Scientist: How does a small protein hold a site that mixes exposed strand backbone, greasy side chains and charges? The target is a bacterial spore germination immunoglobulin-like domain-containing protein from an Acidobacteriota bacterium.

Its sequence is: MGSLHRAAAVALFVLAAAACDWAKSTDPTPSPTPTPPPNSAHIDLTITPNPIPVKVECPAPTNPDFCLASFSPRVTVQETAGLGGRINSVEVTLRNVTLSKDESKVTLDAAWVARQAGTNRLEAKAGIAFEPVVSGYPIPAAGPRPQLRLILAVQFIDDKSNTLFPTVQADLAF

The starting 64-residue minibinder is: MSLKEKAREFVKKYHPEFKDSDIKIKYDEDDEKYKVKLENDDDSIQIVYDEDLNFKLAMALKGR

The two are predicted to dock like this:
């Protein structure tokens, strides 16, 4: 009795599977015709986490009037329009928001990006990520922590020779 | 102390993966800073000093 019961259930599932295949009576979608590339790339930049947590070492080994701040956000560069290209440079600026001053700027060239991400090439609809580490930034040991902001600007050259300058920013969290 | 010596002491303490790396120095006229670069096989670091050779910023990038 039990063996016949299981055999009947198996046969029913096989027929249902065949019916499901037949229920796709619309032909399988033909291989898609290549979509023409768009006229320009579109780059989304993100900084994670936002705000950026800061590690503080107090006092600084070389000067007791200061502490040293360090932080290491993840930066993601995502192409979303369907046109590839290359990252030519990444500019990282640390701004003191309270004083409306840029404290310092680091420019990372294409070769640096290629070493860190394996390539400076970004294919259509692809992404790359990297983690700049800011370390040893001096802040006053006494008083309130400064309001600092990390600003990231990428120079991207797409495969139609458009130059894009996407930017993103995130505040530091002490 | 020279800028090379400052950068070497900094990486020995905070970024020992670069303790033996060659040091390349450039002056950035737009930012009015010295930019010091050290590299190993996987990673790099750029250290920024002002015109008085005071430390301003270090940025390491970790590769994959």
């Amino acid at each position: 009795m039990g063996s016949l019961h299981r055999a009947a259930a198996v046969a029913l599932f096989v027929l249902a599977a065949a019916a499901c295949d037949w229920a796709k009576s619309t032909d399988p979608t033909p291989s898609p015709t290549p979509t023409p590339p768009p006229n320009s790339a579109h780059i989304d930049l993100t900084i994670t986490p936002n705000p950026i947590p800061v590690k503080v070492e107090c006092p600084a080994p070389t000067n007791p009037d200061f502490c040293l701040a360090s932080f290491s956000p993840r930066v993601t560069v995502q192409e979303t329009a369907g046109l590839g290209g290359r990252i030519n440079s990444v500019e990282v600026t640390l701004r003191n928001v309270t004083l409306s001053k840029d404290e310092s700027k680091v420019t990372l060239d294409a070769a640096w990006v290629a070493r860190q991400a394996g390539t400076n090439r970004l294919e259509a609809k692809a992404g790359i990520a990297f983690e700049p580490v800011v370390s040893g930034y001096p802040i006053p040991a006494a008083g309130p922590r400064p309001q600092l902001r990390l600003i990231l600007a990428v120079q991207f050259i797409d495969d139609k020779s458009n130059t894009l300058f996407p930017t993103v920013q995130a505040d530091l969290a002490f | 102390m020279s800028l090379k010596e400052k950068a070497r002491e900094f990486v020995k303490k905070y970024h020992p993966e670069f303790k033996d790396s060659d040091i390349k120095i450039k002056y950035d006229e737009d930012d009015e800073k010295y930019k010091v670069k050290l590299e190993n096989d996987d990673d790099s670091i750029q250290i920024v000093y002002d015109e008085d050779l005071n430390f301003k910023l270090a940025m390491a990038l970790k590769g994959r």

Colleague: The binder pairs its fourth strand with the target's backbone at V133 and S135, and reaches a target helix bearing W112, R115 and Q116. All structures and outcomes here come from computation, not experiment.

Scientist: Binder L57, on that fourth strand, rests against target S104 and V134. Would L57→V raise or lower binding?

Colleague: Lower it, the prediction says, so the start remains the incumbent, our best design so far. The mutant has no reliable pose; valine may be too short to reach these partners.

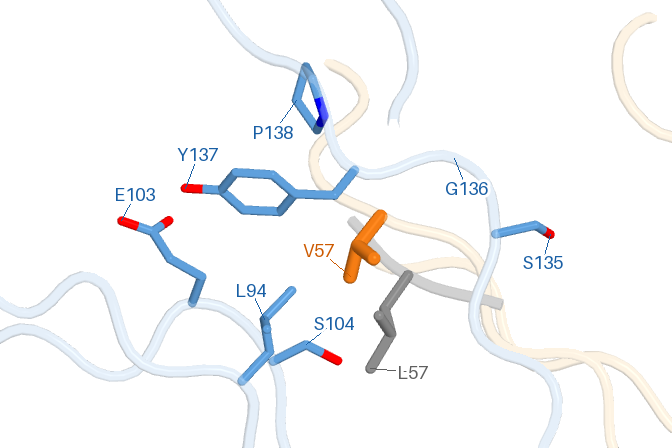
L57→V near target L94, S104 and S135, with the old side chain gray, the new one orange and target residues blue. Dashes in these pictures mark polar contacts in a single prediction; only those that persist from model to model count as bonds in the text.

Scientist: On the same strand, L61 contacts target W112, Q116 and F130, and its backbone hydrogen-bonds to Q116. Would L61→G lose grip?

Colleague: No, its predicted grip tightens, making it the incumbent. Glycine only grazes the target, while binder S44 gains a hydrogen bond to target R115 and binder N40 loses one. Removing bulk may let the binder settle better against the helix.

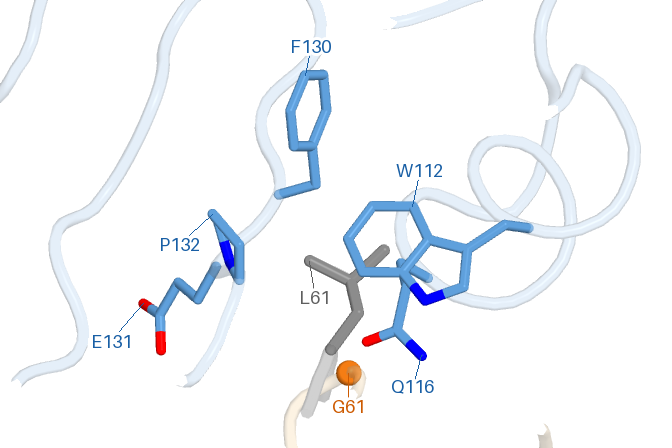
L61→G beside target W112, Q116 and F130.

Scientist: Binder loop residue D31 touches target S104 and hydrogen-bonds to the K105 backbone. Does D31→P improve complementarity?

Colleague: No, predicted binding worsens greatly, and no dependable pose emerges. Proline's rigid ring may distort the loop.

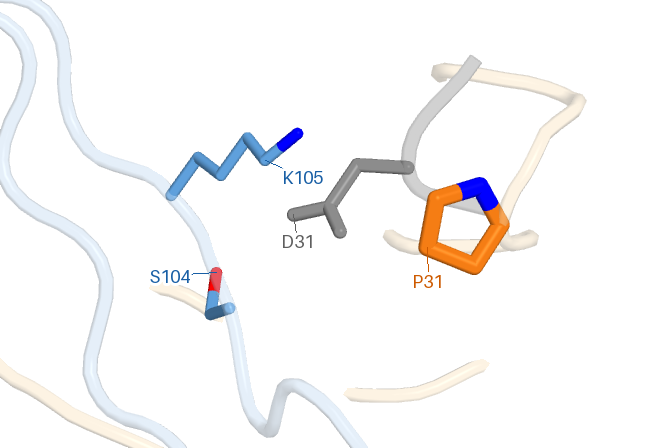
D31→P, overlaid on the earlier pose, near target S104 and K105.

Scientist: Binder L57 now lies against target L94, S104 and V134. Is L57→D a stronger binder?

Colleague: No, it is predicted to be far weaker, with no trustworthy pose. Burying a charge beside nonpolar groups probably costs too much.

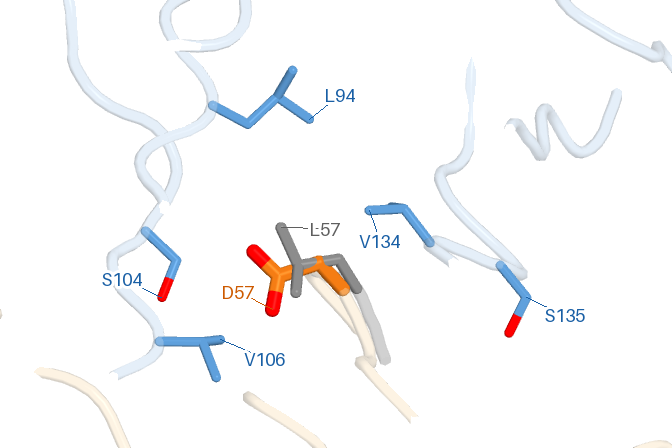
L57→D, overlaid on the earlier pose, near target L94, S104 and V134.

Scientist: M59, on the binder's fourth strand, reaches target V92, V106, L108, P132 and V134. How should M59→V rank?

Colleague: Above the incumbent in predicted binding, so it takes over. Valine keeps only V106 and L108, while binder Y14 gains contact with target E57. Valine's preference for strands may outweigh its shorter reach.

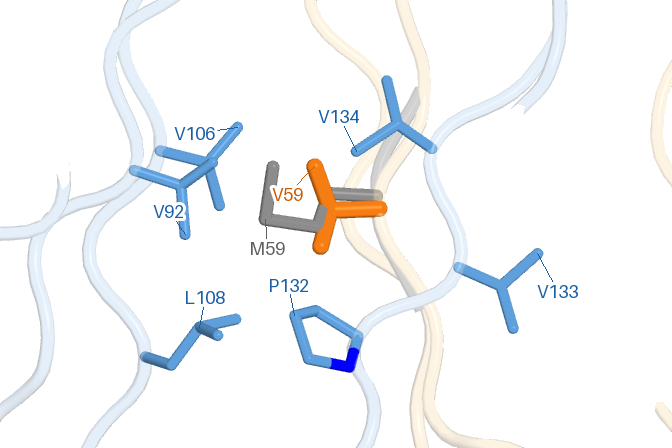
M59→V among target V106, L108, P132 and V134.

Scientist: F10, in the binder's first helix, just brushes target S135. How does F10→M compare?

Colleague: It probably matches the incumbent, and is not kept. Methionine finds no steady contact, so there seems little at stake here.

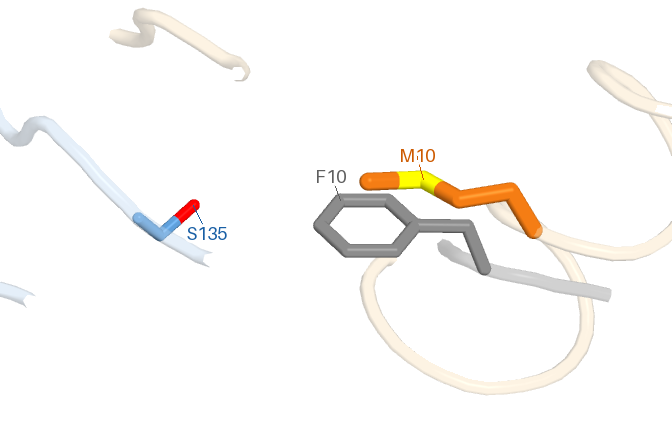
F10→M near target S135.

Scientist: V48, on the binder's third strand, skims target K105 and V106. Would V48→E raise or lower binding?

Colleague: It is expected to lower it, although glutamate lies against K105 and hydrogen-bonds to its backbone. Stripping water from the carboxylate, or losing a good strand former, may cost more than those contacts repay.

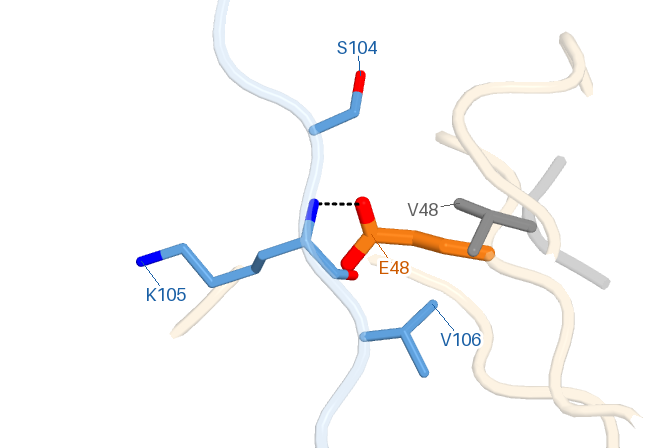
V48→E beside target K105 and V106.

Scientist: On the fourth strand, K56 grazes target E103, S104, Y137 and P138, A60 pairs with the target's V133 backbone, and G61 skims its helix. Would K56→L, A60→V and G61→I together lose grip?

Colleague: Yes, the predicted grip loosens greatly, leaving no credible pose. Crowding is plausible, but this mutant cannot separate the three mutations.

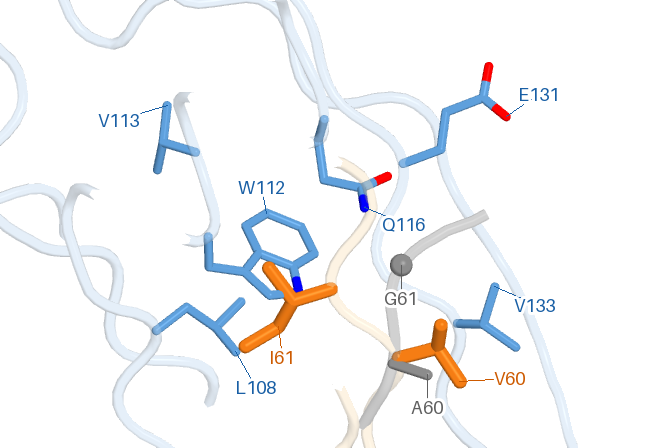
G61→I and A60→V, overlaid on the earlier pose, near target W112, Q116 and V133.

Scientist: Binder helix residue Y14 hydrogen-bonds to target E57 and touches L68. On the second strand, K37 and E39 form salt bridges with target D109 and R115. Do Y14→M, K37→Y and E39→M improve complementarity?

Colleague: No, computed binding worsens. M14 merely brushes target T62, Y37 has no steady partner, and M39 leans on R115 without pairing charges. The combined loss of polar interactions is the likely cause.

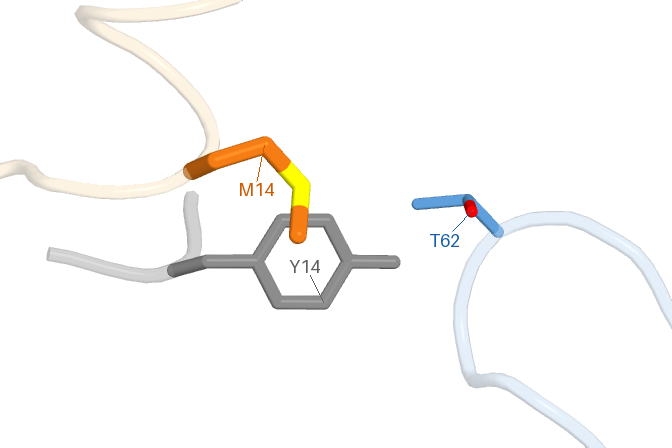
Y14→M near target T62, with the old binder overlaid on the new pose.

Scientist: Binder A60 pairs backbones with target V133. Is A60→V alone a stronger binder?

Colleague: No, it is predicted to be far weaker. The pairing survives, and although binder Y14 loses target E57, the contacts do not explain so large a drop.

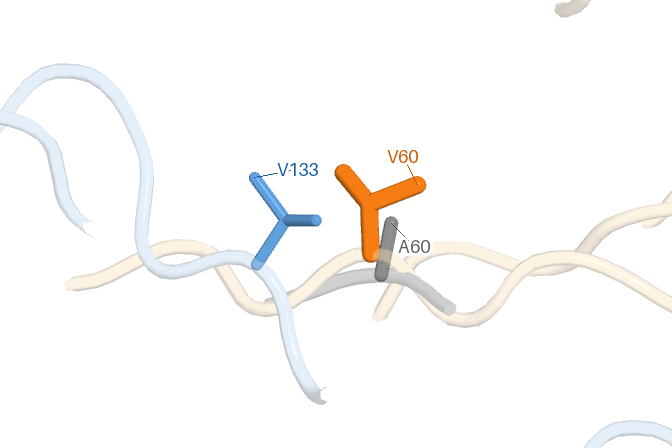
A60→V beside target V133.

Scientist: Binder helix residue K13 touches target P61, third-strand D43 hydrogen-bonds to target Q116, and A60 still pairs with V133. How should K13→R, D43→N and A60→T together rank?

Colleague: Above the incumbent, by prediction, and all three carry forward. Each keeps its contact, and threonine also presses against V133. That added packing may help, but no single mutation can take credit. Threonine is branched like valine, so branching alone seems not to explain the A60→V result.

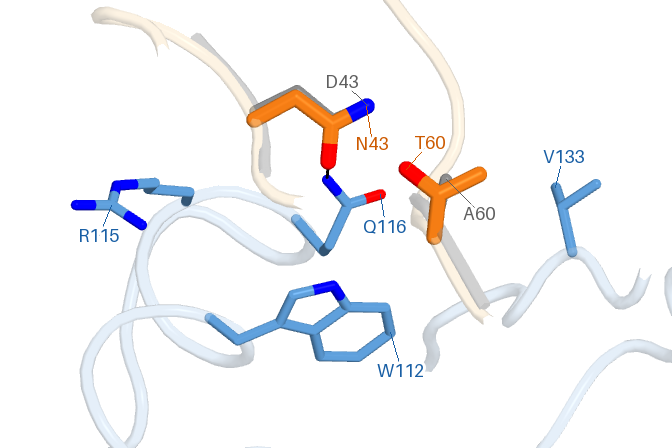
A60→T and D43→N with target W112, R115, Q116 and V133.

Scientist: Binder D31 now rests on target K105. How does D31→Q compare?

Colleague: It probably matches the incumbent, which stays. Glutamine makes the same contact, suggesting the negative charge is dispensable.

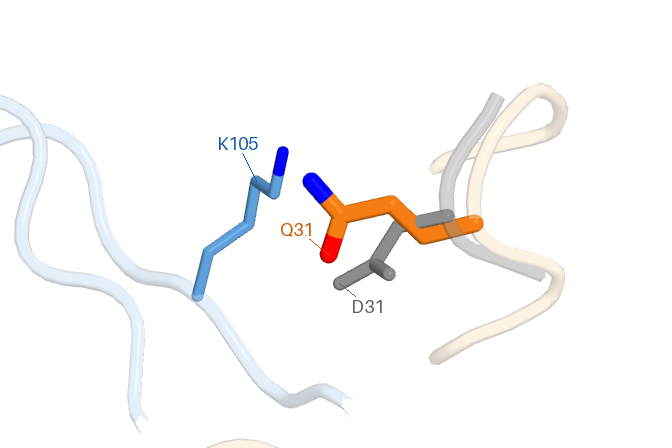
D31→Q beside target K105.

Scientist: Binder Y14 hydrogen-bonds to target E57 and lies against P61 and L68. Would Y14→H raise or lower binding?

Colleague: Neither; predicted binding is about unchanged, and tyrosine stays. Histidine only grazes target L68, S135 and G136, and binder A58 loses its backbone bond to S135. Binder L57 regains target V134, which may compensate.

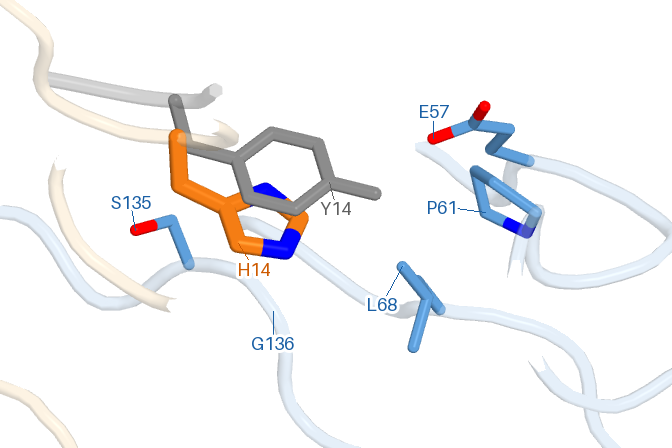
Y14→H among target E57, P61 and L68.

Scientist: Binder G61 scarcely meets target W112, Q116, E131 and V133. Would G61→R lose grip?

Colleague: Yes, the modelled grip loosens sharply. Arginine lies against target W112, R115 and Q116, while binder N43 loses its bond to Q116. Bulk, and a positive charge beside R115, probably both hurt.

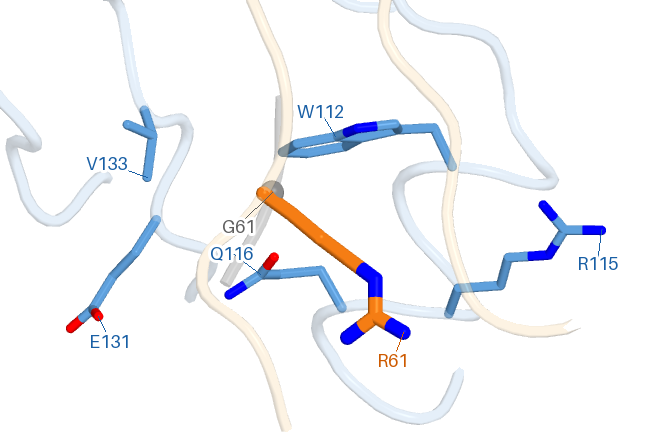
G61→R beside target W112, R115 and Q116.

Scientist: Binder L57 currently contacts target L94, S104 and K105. Does L57→E improve complementarity?

Colleague: No, predicted binding is far worse. Glutamate hydrogen-bonds to S104 but gives up leucine's packing. Taken with valine and aspartate, this suggests the position needs both reach and a nonpolar surface.

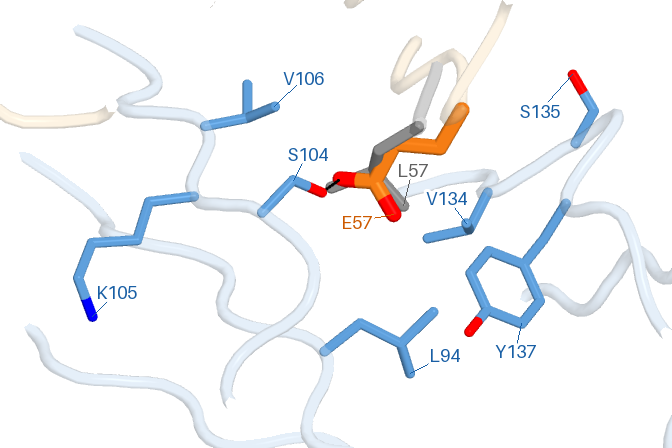
L57→E among target L94, S104, K105 and V134.

Scientist: Binder loop residue F55 sits against target G136 and P138. Is F55→L a stronger binder?

Colleague: Yes, it is predicted to be stronger and becomes the incumbent. Leucine keeps only G136, while binder F10 gains packing with target S135, and binder Y14 with target E57. Removing the ring may let the binder's helix sit closer.

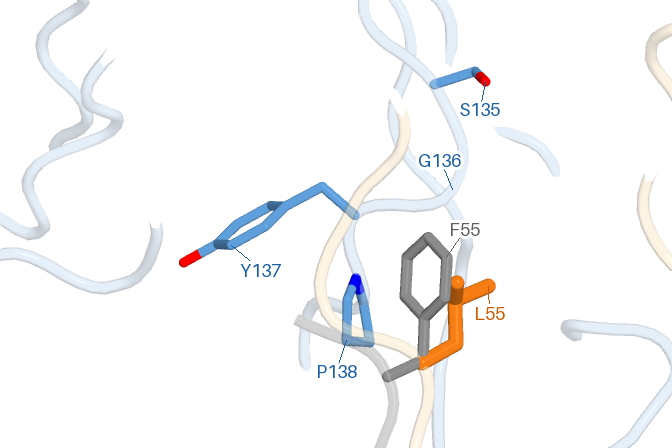
F55→L beside target G136 and P138.

Scientist: With that leucine touching target G136, how should L55→Q rank?

Colleague: Level with the incumbent in predicted binding, so leucine stays. Glutamine hydrogen-bonds to the G136 backbone, which may offset the lost nonpolar contact.

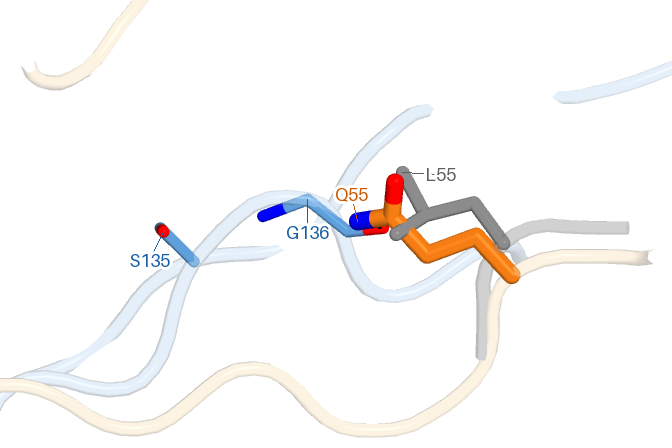
L55→Q near target S135 and G136.

Scientist: Binder D31 still leans on target K105. How does D31→E compare?

Colleague: It probably matches the incumbent, and is not adopted. The contact persists, so side-chain length appears to matter little.

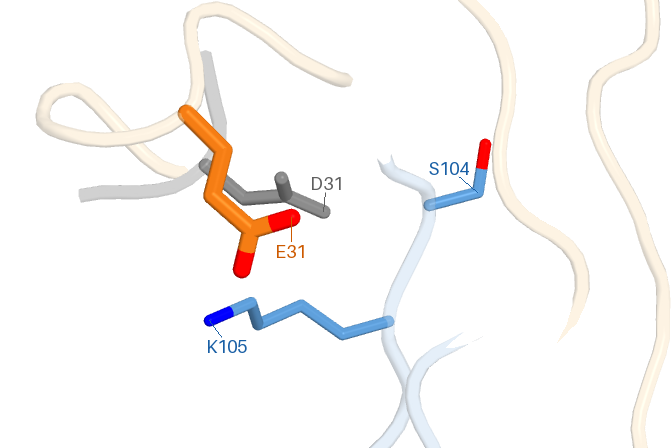
D31→E near target S104 and K105.

Scientist: Binder R13 forms a salt bridge with target E57 and touches P61, binder E39 bridges to target R115, and binder K56 skims the target around E103 and P138. Would R13→K, E39→D and K56→L raise or lower binding?

Colleague: Neither, by prediction, so the incumbent stands. K13 keeps P61, D39 has no steady partner, and L56 remains peripheral. Both salt bridges vanish, perhaps cheaply because water competes for exposed charges.

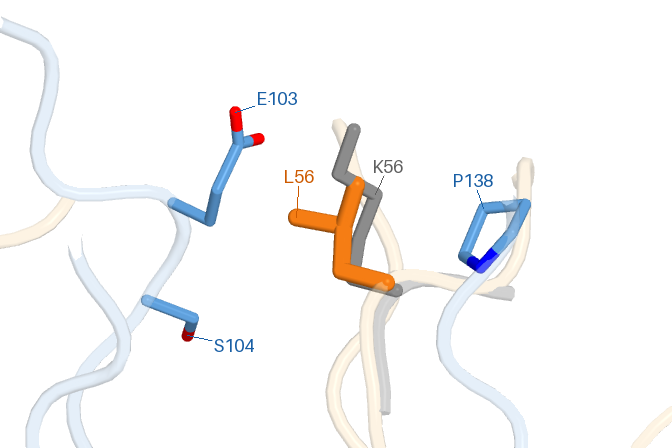
K56→L near target E103, S104 and P138.

Scientist: Which design comes out best overall?

Colleague: The one carrying K13→R, D43→N, F55→L, M59→V, A60→T and L61→G. It is predicted to bind far better than the start, with a confidently modelled interface.

Its sequence is: MSLKEKAREFVKRYHPEFKDSDIKIKYDEDDEKYKVKLENDDNSIQIVYDEDLNLKLAVTGKGR

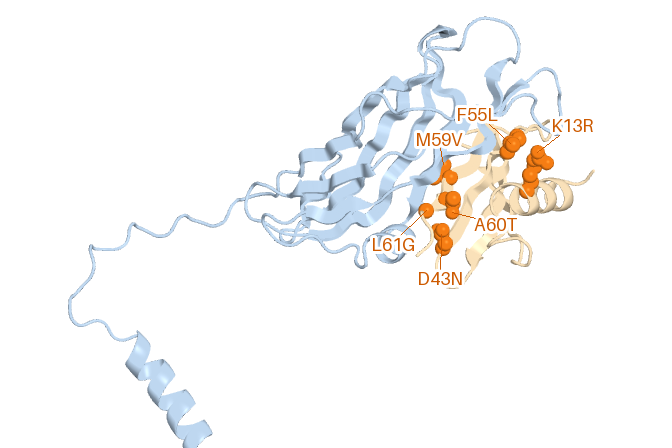
The final complex, with the target pale blue, the binder pale orange and side chains that differ from the start as orange spheres.

Scientist: What does this target want from a binder?

Colleague: The predictions favor a strand that pairs with target S135 and V133 through binder positions 58 and 60. Along it they prefer leucine at 57 against target S104 and V134, compact valine at 59 against target V106 and L108, and glycine at 61 beside the helix. Position 60 accommodates alanine or threonine, and 55 does better with leucine or glutamine than phenylalanine.

Around that strand, binder R13 and Y14 meet target E57, binder E39 meets target R115, and binder N43 meets target Q116. This polar rim looks more forgiving, as does binder position 31, which accepts aspartate, glutamate or glutamine.

The predictions argue against shortening binder residue 57 or making it acidic, bulk at 61, valine at 60, proline at 31, glutamate at 48, and removing the polar interactions of 14, 37 and 39 together.